The target is an integron-associated effector binding protein domain-containing protein from Bacillaceae.

Target sequence: MTGEKREETFRIVGLKGKGNFADFSTEVPSLAQRIMEKIDELQAVTGPEVAIYEPKRDRDHVEGIYYVGVIVNDPLTSVPDGMTYLELNEEYAMGKGHDIENLHKDLMNWMDDQGYQRKTEAYIVETYHPMEDGGEEVVVYLPIEGA

Starting binder: MKFAALYKSGKYFVAEQDEKGRLKVREVSEEEFKRVRKEQGEGKSPSAAFQLFRKLNREVKKILQ

Every structure and binding outcome here is predicted by computation rather than measured.

## Mutant 1

Putting leucine in place of Ala5 and lysine in place of Phe53 should make binding much weaker than in the starting binder, our first reference. Ala5 only grazes the target, whereas Phe53 lies against its helical residues Pro29, Ala32, Gln33 and Met36. The mutant has no reliable pose. A charge on that largely nonpolar patch is the likelier culprit, though the mutations come together.

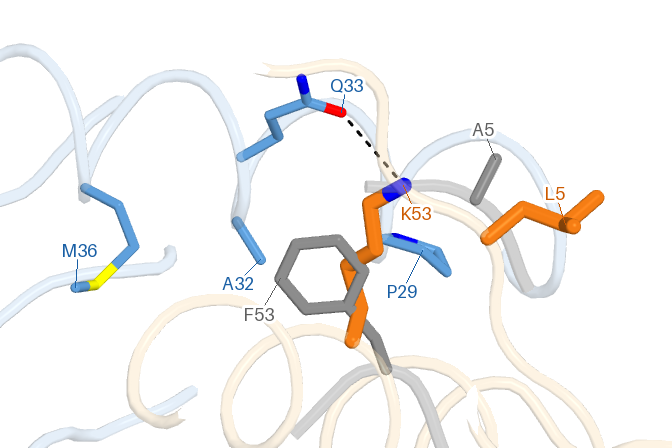
Lysine in place of Phe53 and leucine in place of Ala5, with target Pro29, Ala32, Gln33 and Met36; old side chains are gray, new ones orange and target residues blue. These views use one predicted model apiece and draw its polar contacts as dashes; the description keeps to bonds found in a majority of the models.

## Mutant 2

With tyrosine in place of Leu6 and methionine in place of Ser47, the predicted interaction is strongly disfavoured. In the reference, Leu6 touches target Met36, while Ser47 sits against target Ile100 and hydrogen-bonds to Glu126. Methionine cannot replace that hydroxyl, and both newcomers are bulkier, but without a dependable pose we cannot tell which matters.

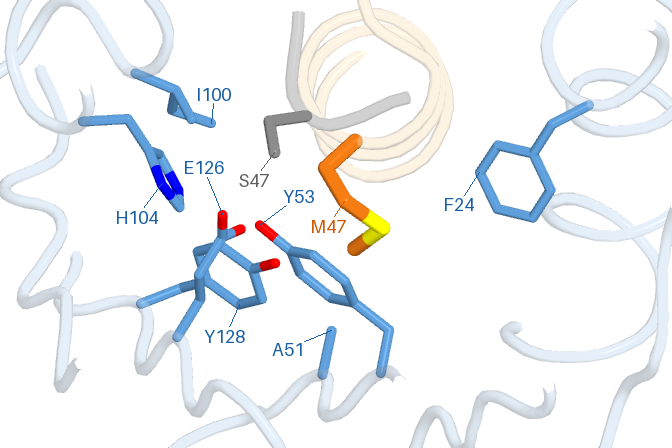
Methionine in place of Ser47, near target Ile100, His104 and Glu126.

## Mutant 3

Histidine in place of Gln40 with tryptophan in place of Pro46 gives a large predicted decrease in binding. The loop residue Gln40 holds target Thr26, Pro29 and Ser30; histidine makes no lasting contact. Pro46, early in the binder's second helix, nestles against target Phe24, Ser25 and Tyr53. Tryptophan keeps only Phe24 of these and reaches Val28 and Tyr66, while binder Ala49 loses its packing, perhaps because the large ring props the helix away.

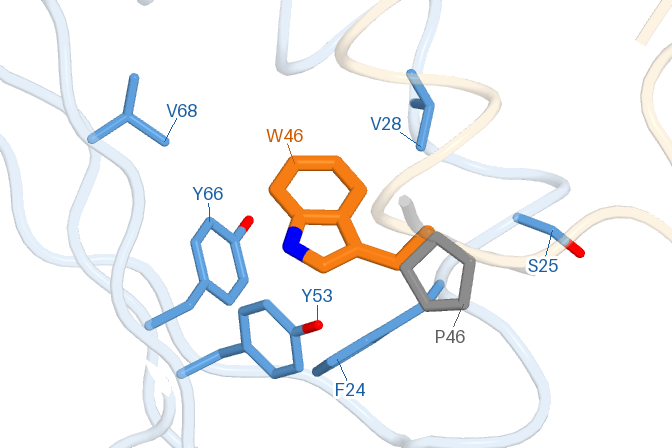
Tryptophan in place of Pro46, among target Phe24, Ser25, Val28, Tyr53 and Tyr66.

## Mutant 4

The mutant with histidine in place of Tyr7 and phenylalanine in place of Gly41 is predicted to bind far less tightly than the reference. Both original residues make backbone hydrogen bonds, Tyr7 to target Gln33 and Gly41 to Ser25, and both bonds disappear. Phe41 does reach target Pro29, but the loop may need glycine's flexibility to lie close.

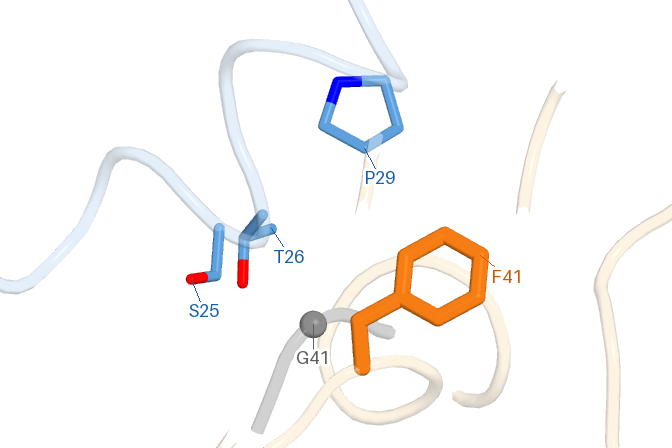
Phenylalanine in place of Gly41, beside target Ser25, Thr26 and Pro29.

## Mutant 5

For histidine in place of Pro46 and lysine in place of Arg58, the modelled interface binds much worse. Histidine keeps target Phe24 and Tyr53 but trades Ser25 for Phe21. Arg58 pairs with target Glu136 and hydrogen-bonds to the Gly134 backbone; the shorter lysine gives up both and pairs with Glu49. Contacts change at both ends of the binder's helix, so either mutation could be responsible.

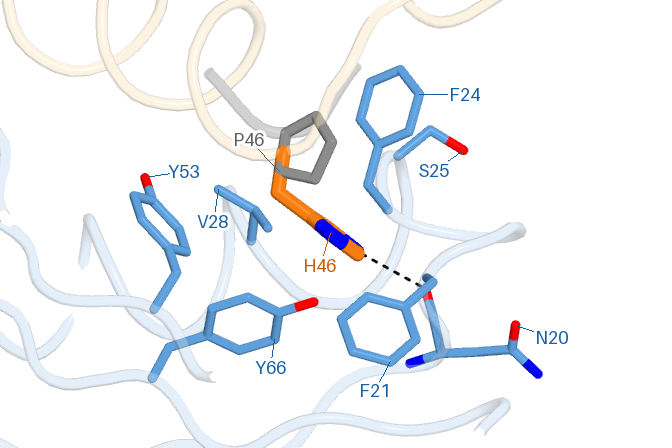
Histidine in place of Pro46, with target Phe21, Phe24, Ser25 and Tyr53.

## Mutant 6

Leucine in place of Asn57 is a large predicted loss for binding. Asparagine touches only target Met36, and leucine adds Ala32 and Gln33, which looks attractive locally. But the pose shifts, and despite new contacts along the helix, binder Leu6, Tyr7 and Gln40 all lose some. I suspect the extra nonpolar packing draws the binder out of register.

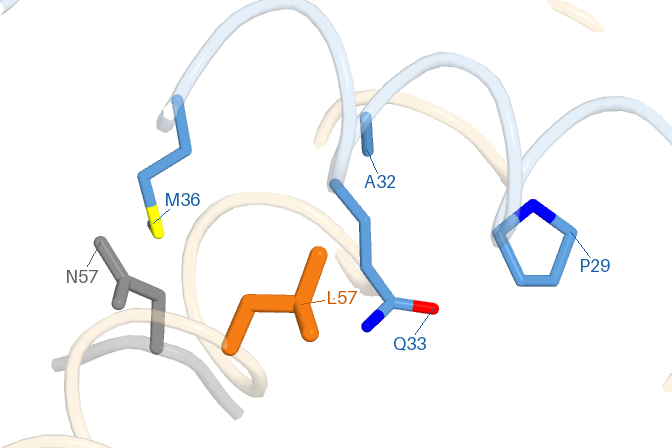
Leucine in place of Asn57, against target Ala32, Gln33 and Met36.

## Mutant 7

Introducing isoleucine in place of Gln40 and methionine in place of Phe50 should leave binding about the same, so the reference stays. Isoleucine forfeits the glutamine's hydrogen bonds. Phe50 fills a hydrophobic pocket formed by target Val28, Ala32, Ala51, Val68 and Tyr128, where methionine reaches only Ala32 and Val68. New polar links, from binder Lys2 to target Glu101 and binder Arg37 to target Ser30, may compensate.

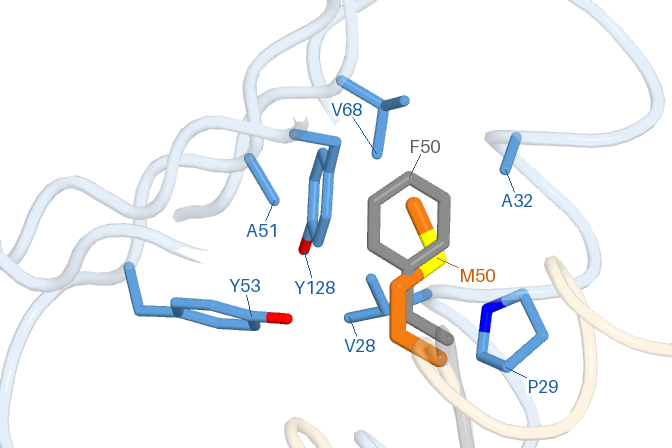
Methionine in place of Phe50, among target Val28, Ala32, Ala51, Val68 and Tyr128.

## Mutant 8

With histidine in place of Tyr7 and glutamine in place of Ala49, binding is expected to be strongly disfavoured. His7 retains the backbone bond to target Gln33, and Gln49 touches target Ser25 and Pro29 just as alanine does. Farther along, binder Arg54 and Arg58 stop packing against target Glu136. These modest changes do not readily explain so large a drop.

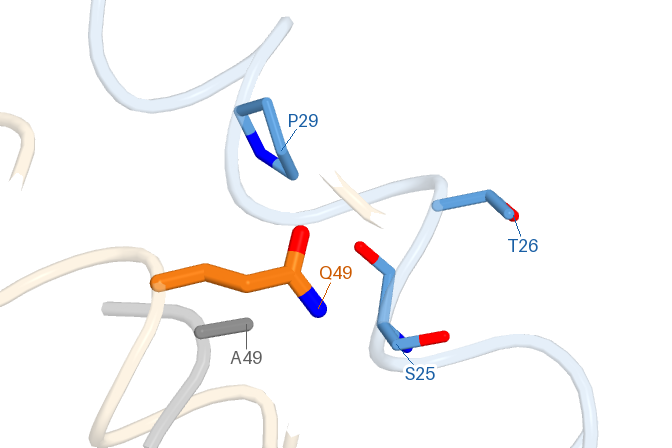
Glutamine in place of Ala49, beside target Ser25, Thr26 and Pro29.

## Mutant 9

Arginine in place of Tyr7 with leucine in place of Phe50 gives a predicted increase in binding, and this mutant becomes the reference. Arg7 preserves the backbone bond to target Gln33 and adds a salt bridge to Glu37. Leu50 touches less of the pocket, just target Val28 and Tyr128, so an aromatic ring seems dispensable there. Either the charge pair or an easier fit could account for the gain.

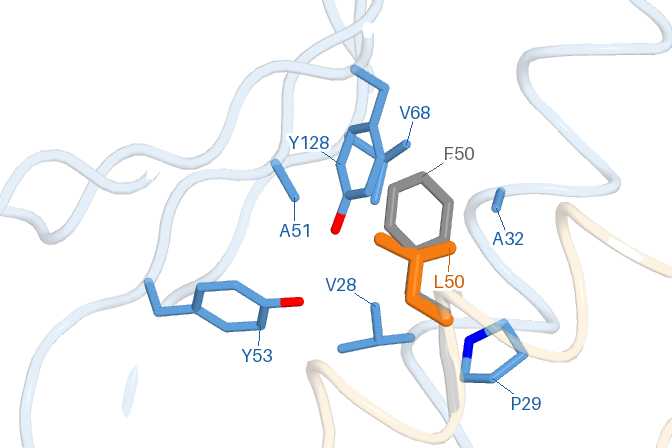
Leucine in place of Phe50, with target Val28, Ala32, Val68 and Tyr128.

## Mutant 10

The mutant with threonine in place of Ser45 is predicted to bind more tightly than the reference and replaces it. Serine hydrogen-bonds to target Glu101, whereas threonine merely rests against it. Meanwhile, binder Gln40 and Gly41 gain contacts with target Thr26. The branched side chain may restrict the loop to a shape that meets the target better.

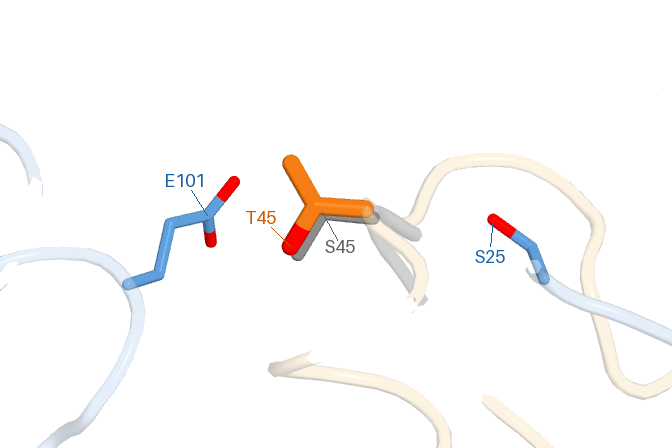
Threonine in place of Ser45, near target Ser25 and Glu101.

## Mutant 11

For methionine in place of Lys44 and tryptophan in place of Phe53, the modelled interface binds better, and both are carried forward. Met44 loses the lysine's backbone bond to target Ser25 and hardly touches it. Trp53 meets the same target residues as phenylalanine: Pro29, Ala32, Gln33 and Met36. Its broader ring plausibly covers them more fully, although its contribution is not isolated.

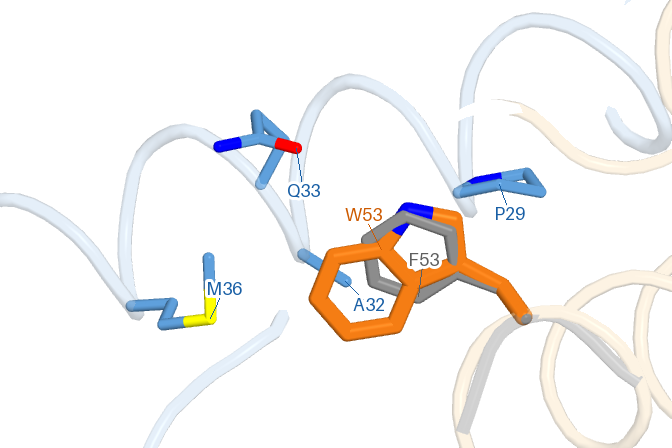
Tryptophan in place of Phe53, over target Pro29, Ala32, Gln33 and Met36.

## Mutant 12

Lysine in place of Arg54 is predicted to be roughly neutral, and the reference keeps arginine. Arg54 bridges target Glu49 and Glu136 while lying against Tyr128. Lysine retains Glu49 and Tyr128 but lets go of Glu136. One salt bridge on a long side chain apparently suffices.

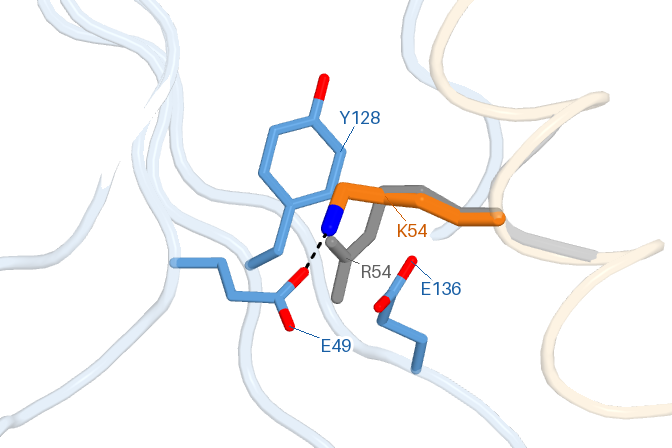
Lysine in place of Arg54, with target Glu49, Tyr128 and Glu136.

## Mutant 13

Putting proline in place of Leu6 and phenylalanine in place of Lys8 should make binding much weaker. Phe8, where lysine made only a glancing contact, takes over packing on target Met36 from Leu6. However, binder Arg7 loses its salt bridge and Gln40 its hold on target Thr26. Proline lacks the backbone NH used in strand pairing and may distort the binder's first strand.

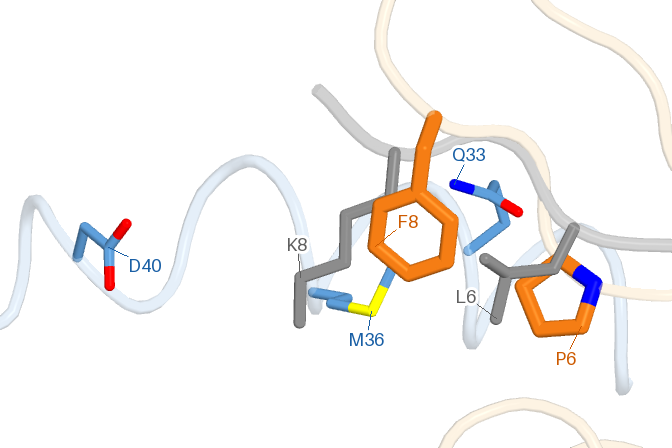
Proline in place of Leu6 and phenylalanine in place of Lys8, near target Gln33, Met36 and Asp40.

## Mutant 14

With arginine in place of Gln40, the predicted interaction is disfavoured. Glutamine hydrogen-bonds to target Thr26 and Ser30 and packs against Pro29; arginine only skims Ser25 and Thr26. Binder Gly41 also loses its bond to target Ser25, though Met44 gains one. Glutamine seems to suit this polar edge better, even if isoleucine was tolerated alongside another mutation.

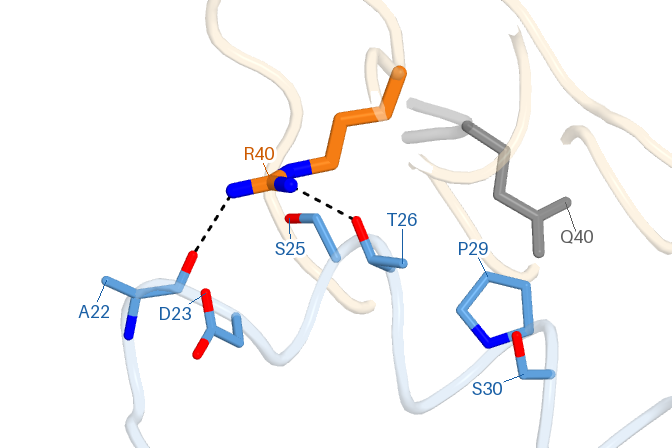
Arginine in place of Gln40, near target Ser25, Thr26, Pro29 and Ser30.

## Mutant 15

Tyrosine in place of Pro46 with histidine in place of Ser47 gives a large predicted decrease in binding. Tyr46 keeps proline's partners, and His47 retains serine's hydrogen bonds to target His104 and Glu126 while packing more widely. The contacts alone do not explain the loss. Crowding is possible, as is losing proline's ability to start a helix.

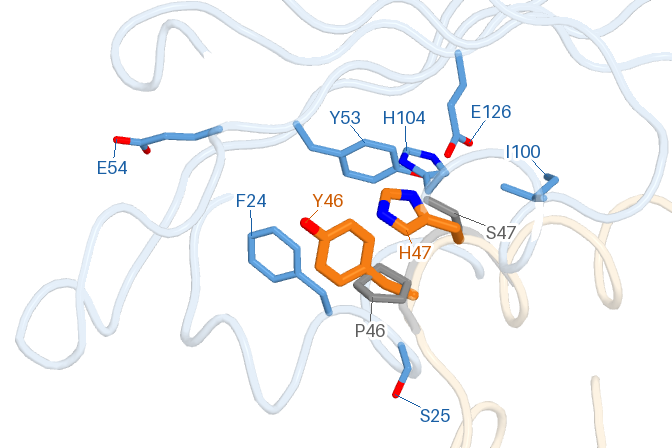
Tyrosine in place of Pro46 and histidine in place of Ser47, with target Phe24, Tyr53, His104 and Glu126.

## Mutant 16

The mutant with tyrosine in place of Arg7 and glutamine in place of Arg37 is predicted to bind about as tightly as the reference, which is retained. Binder position 37 hardly reaches the target either way. Tyr7 keeps the backbone bond to target Gln33 but has no salt bridge to Glu37. That bridge therefore looks optional, hinting that Leu50 contributed to the earlier gain.

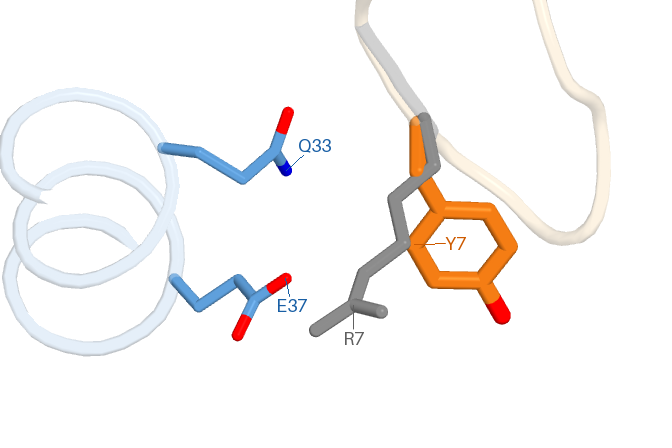
Tyrosine in place of Arg7, beside target Gln33 and Glu37.

## Mutant 17

For proline in place of Arg54, the modelled interface binds far worse. No trustworthy pose emerges. Unlike lysine, proline cannot pair with target Glu49, and in mid-helix it interrupts backbone hydrogen bonding. It probably costs both the charge and the helix's shape.

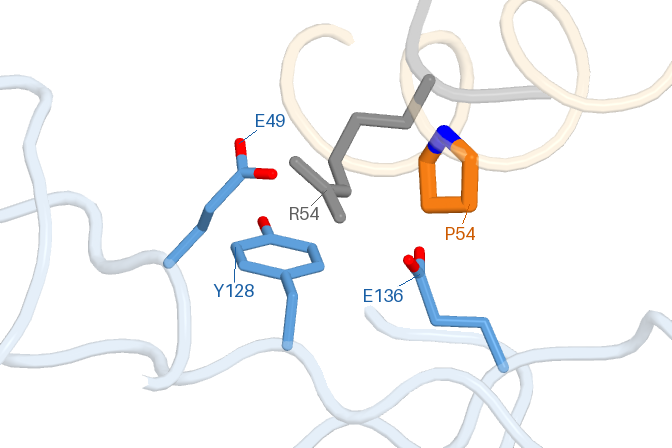
Proline in place of Arg54, laid onto the reference pose, with target Glu49, Tyr128 and Glu136.

## Mutant 18

Serine in place of Arg7 with phenylalanine in place of Trp53 is a large predicted loss for binding. Ser7 still hydrogen-bonds to target Gln33, but the backbone bond and the salt bridge are gone. Phe53 touches the same residues as tryptophan, while binder Leu6 slips off target Met36 and Gln40 off Pro29. The smaller ring, the altered strand contact, or both may be to blame.

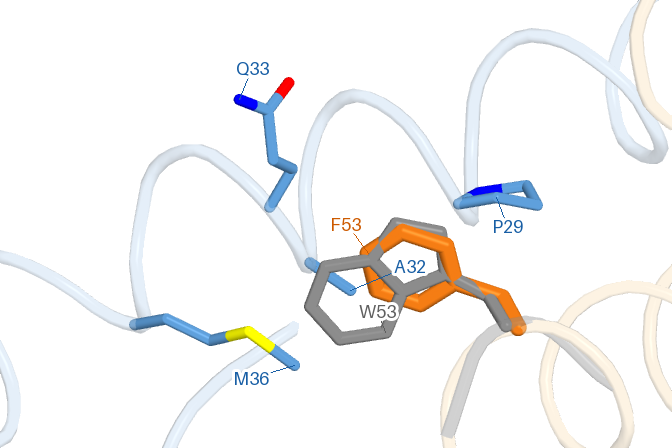
Phenylalanine in place of Trp53, against target Pro29, Ala32, Gln33 and Met36.

## What the target wants

The best design is mutant 11, carrying Arg7, Met44, Thr45, Leu50 and Trp53. It is predicted to bind far better than the starting binder, with a confidently modelled interface.

Final binder: MKFAALRKSGKYFVAEQDEKGRLKVREVSEEEFKRVRKEQGEGMTPSAALQLWRKLNREVKKILQ

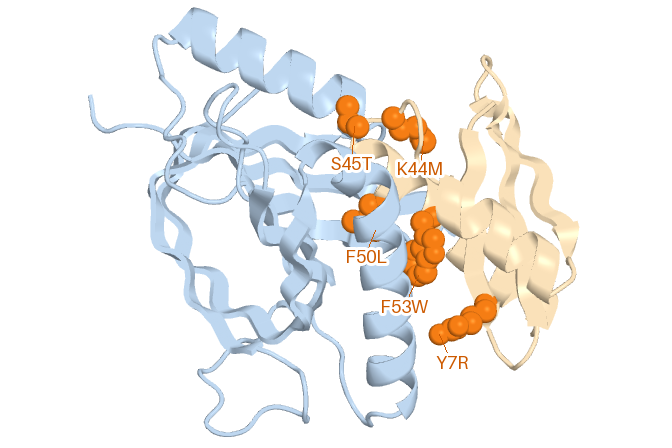
The whole final complex, with the target pale blue, the binder pale orange and side chains that differ from the start as orange spheres.

The predictions favor an interface built around the binder's second helix. It needs a large aromatic at 53, over target Pro29, Ala32, Gln33 and Met36, and a nonpolar residue such as leucine at 50, against target Val28 and Tyr128. Positive side chains face the target's acidic patch: arginine or lysine at 54 for Glu49, and arginine at 58 for Glu136. Binder Gln51, never varied, hydrogen-bonds to the target backbone at His98 and Ile100.

At the edges, the models favor Gln40, Gly41 and Thr45 in the binder's loop, and Leu6 followed by arginine or tyrosine in its first strand, preserving the backbone bond to target Gln33.

Keep binder Pro46, Ser47 and Ala49 small, since every enlargement there came with a large predicted loss, though always alongside another mutation. Avoid proline at 54, leucine at 57 and arginine at 40, each unfavourable on its own, and be wary of a charge at 53 or proline at 6. Extra local contacts offer little assurance if the rest of the binder loses its seating.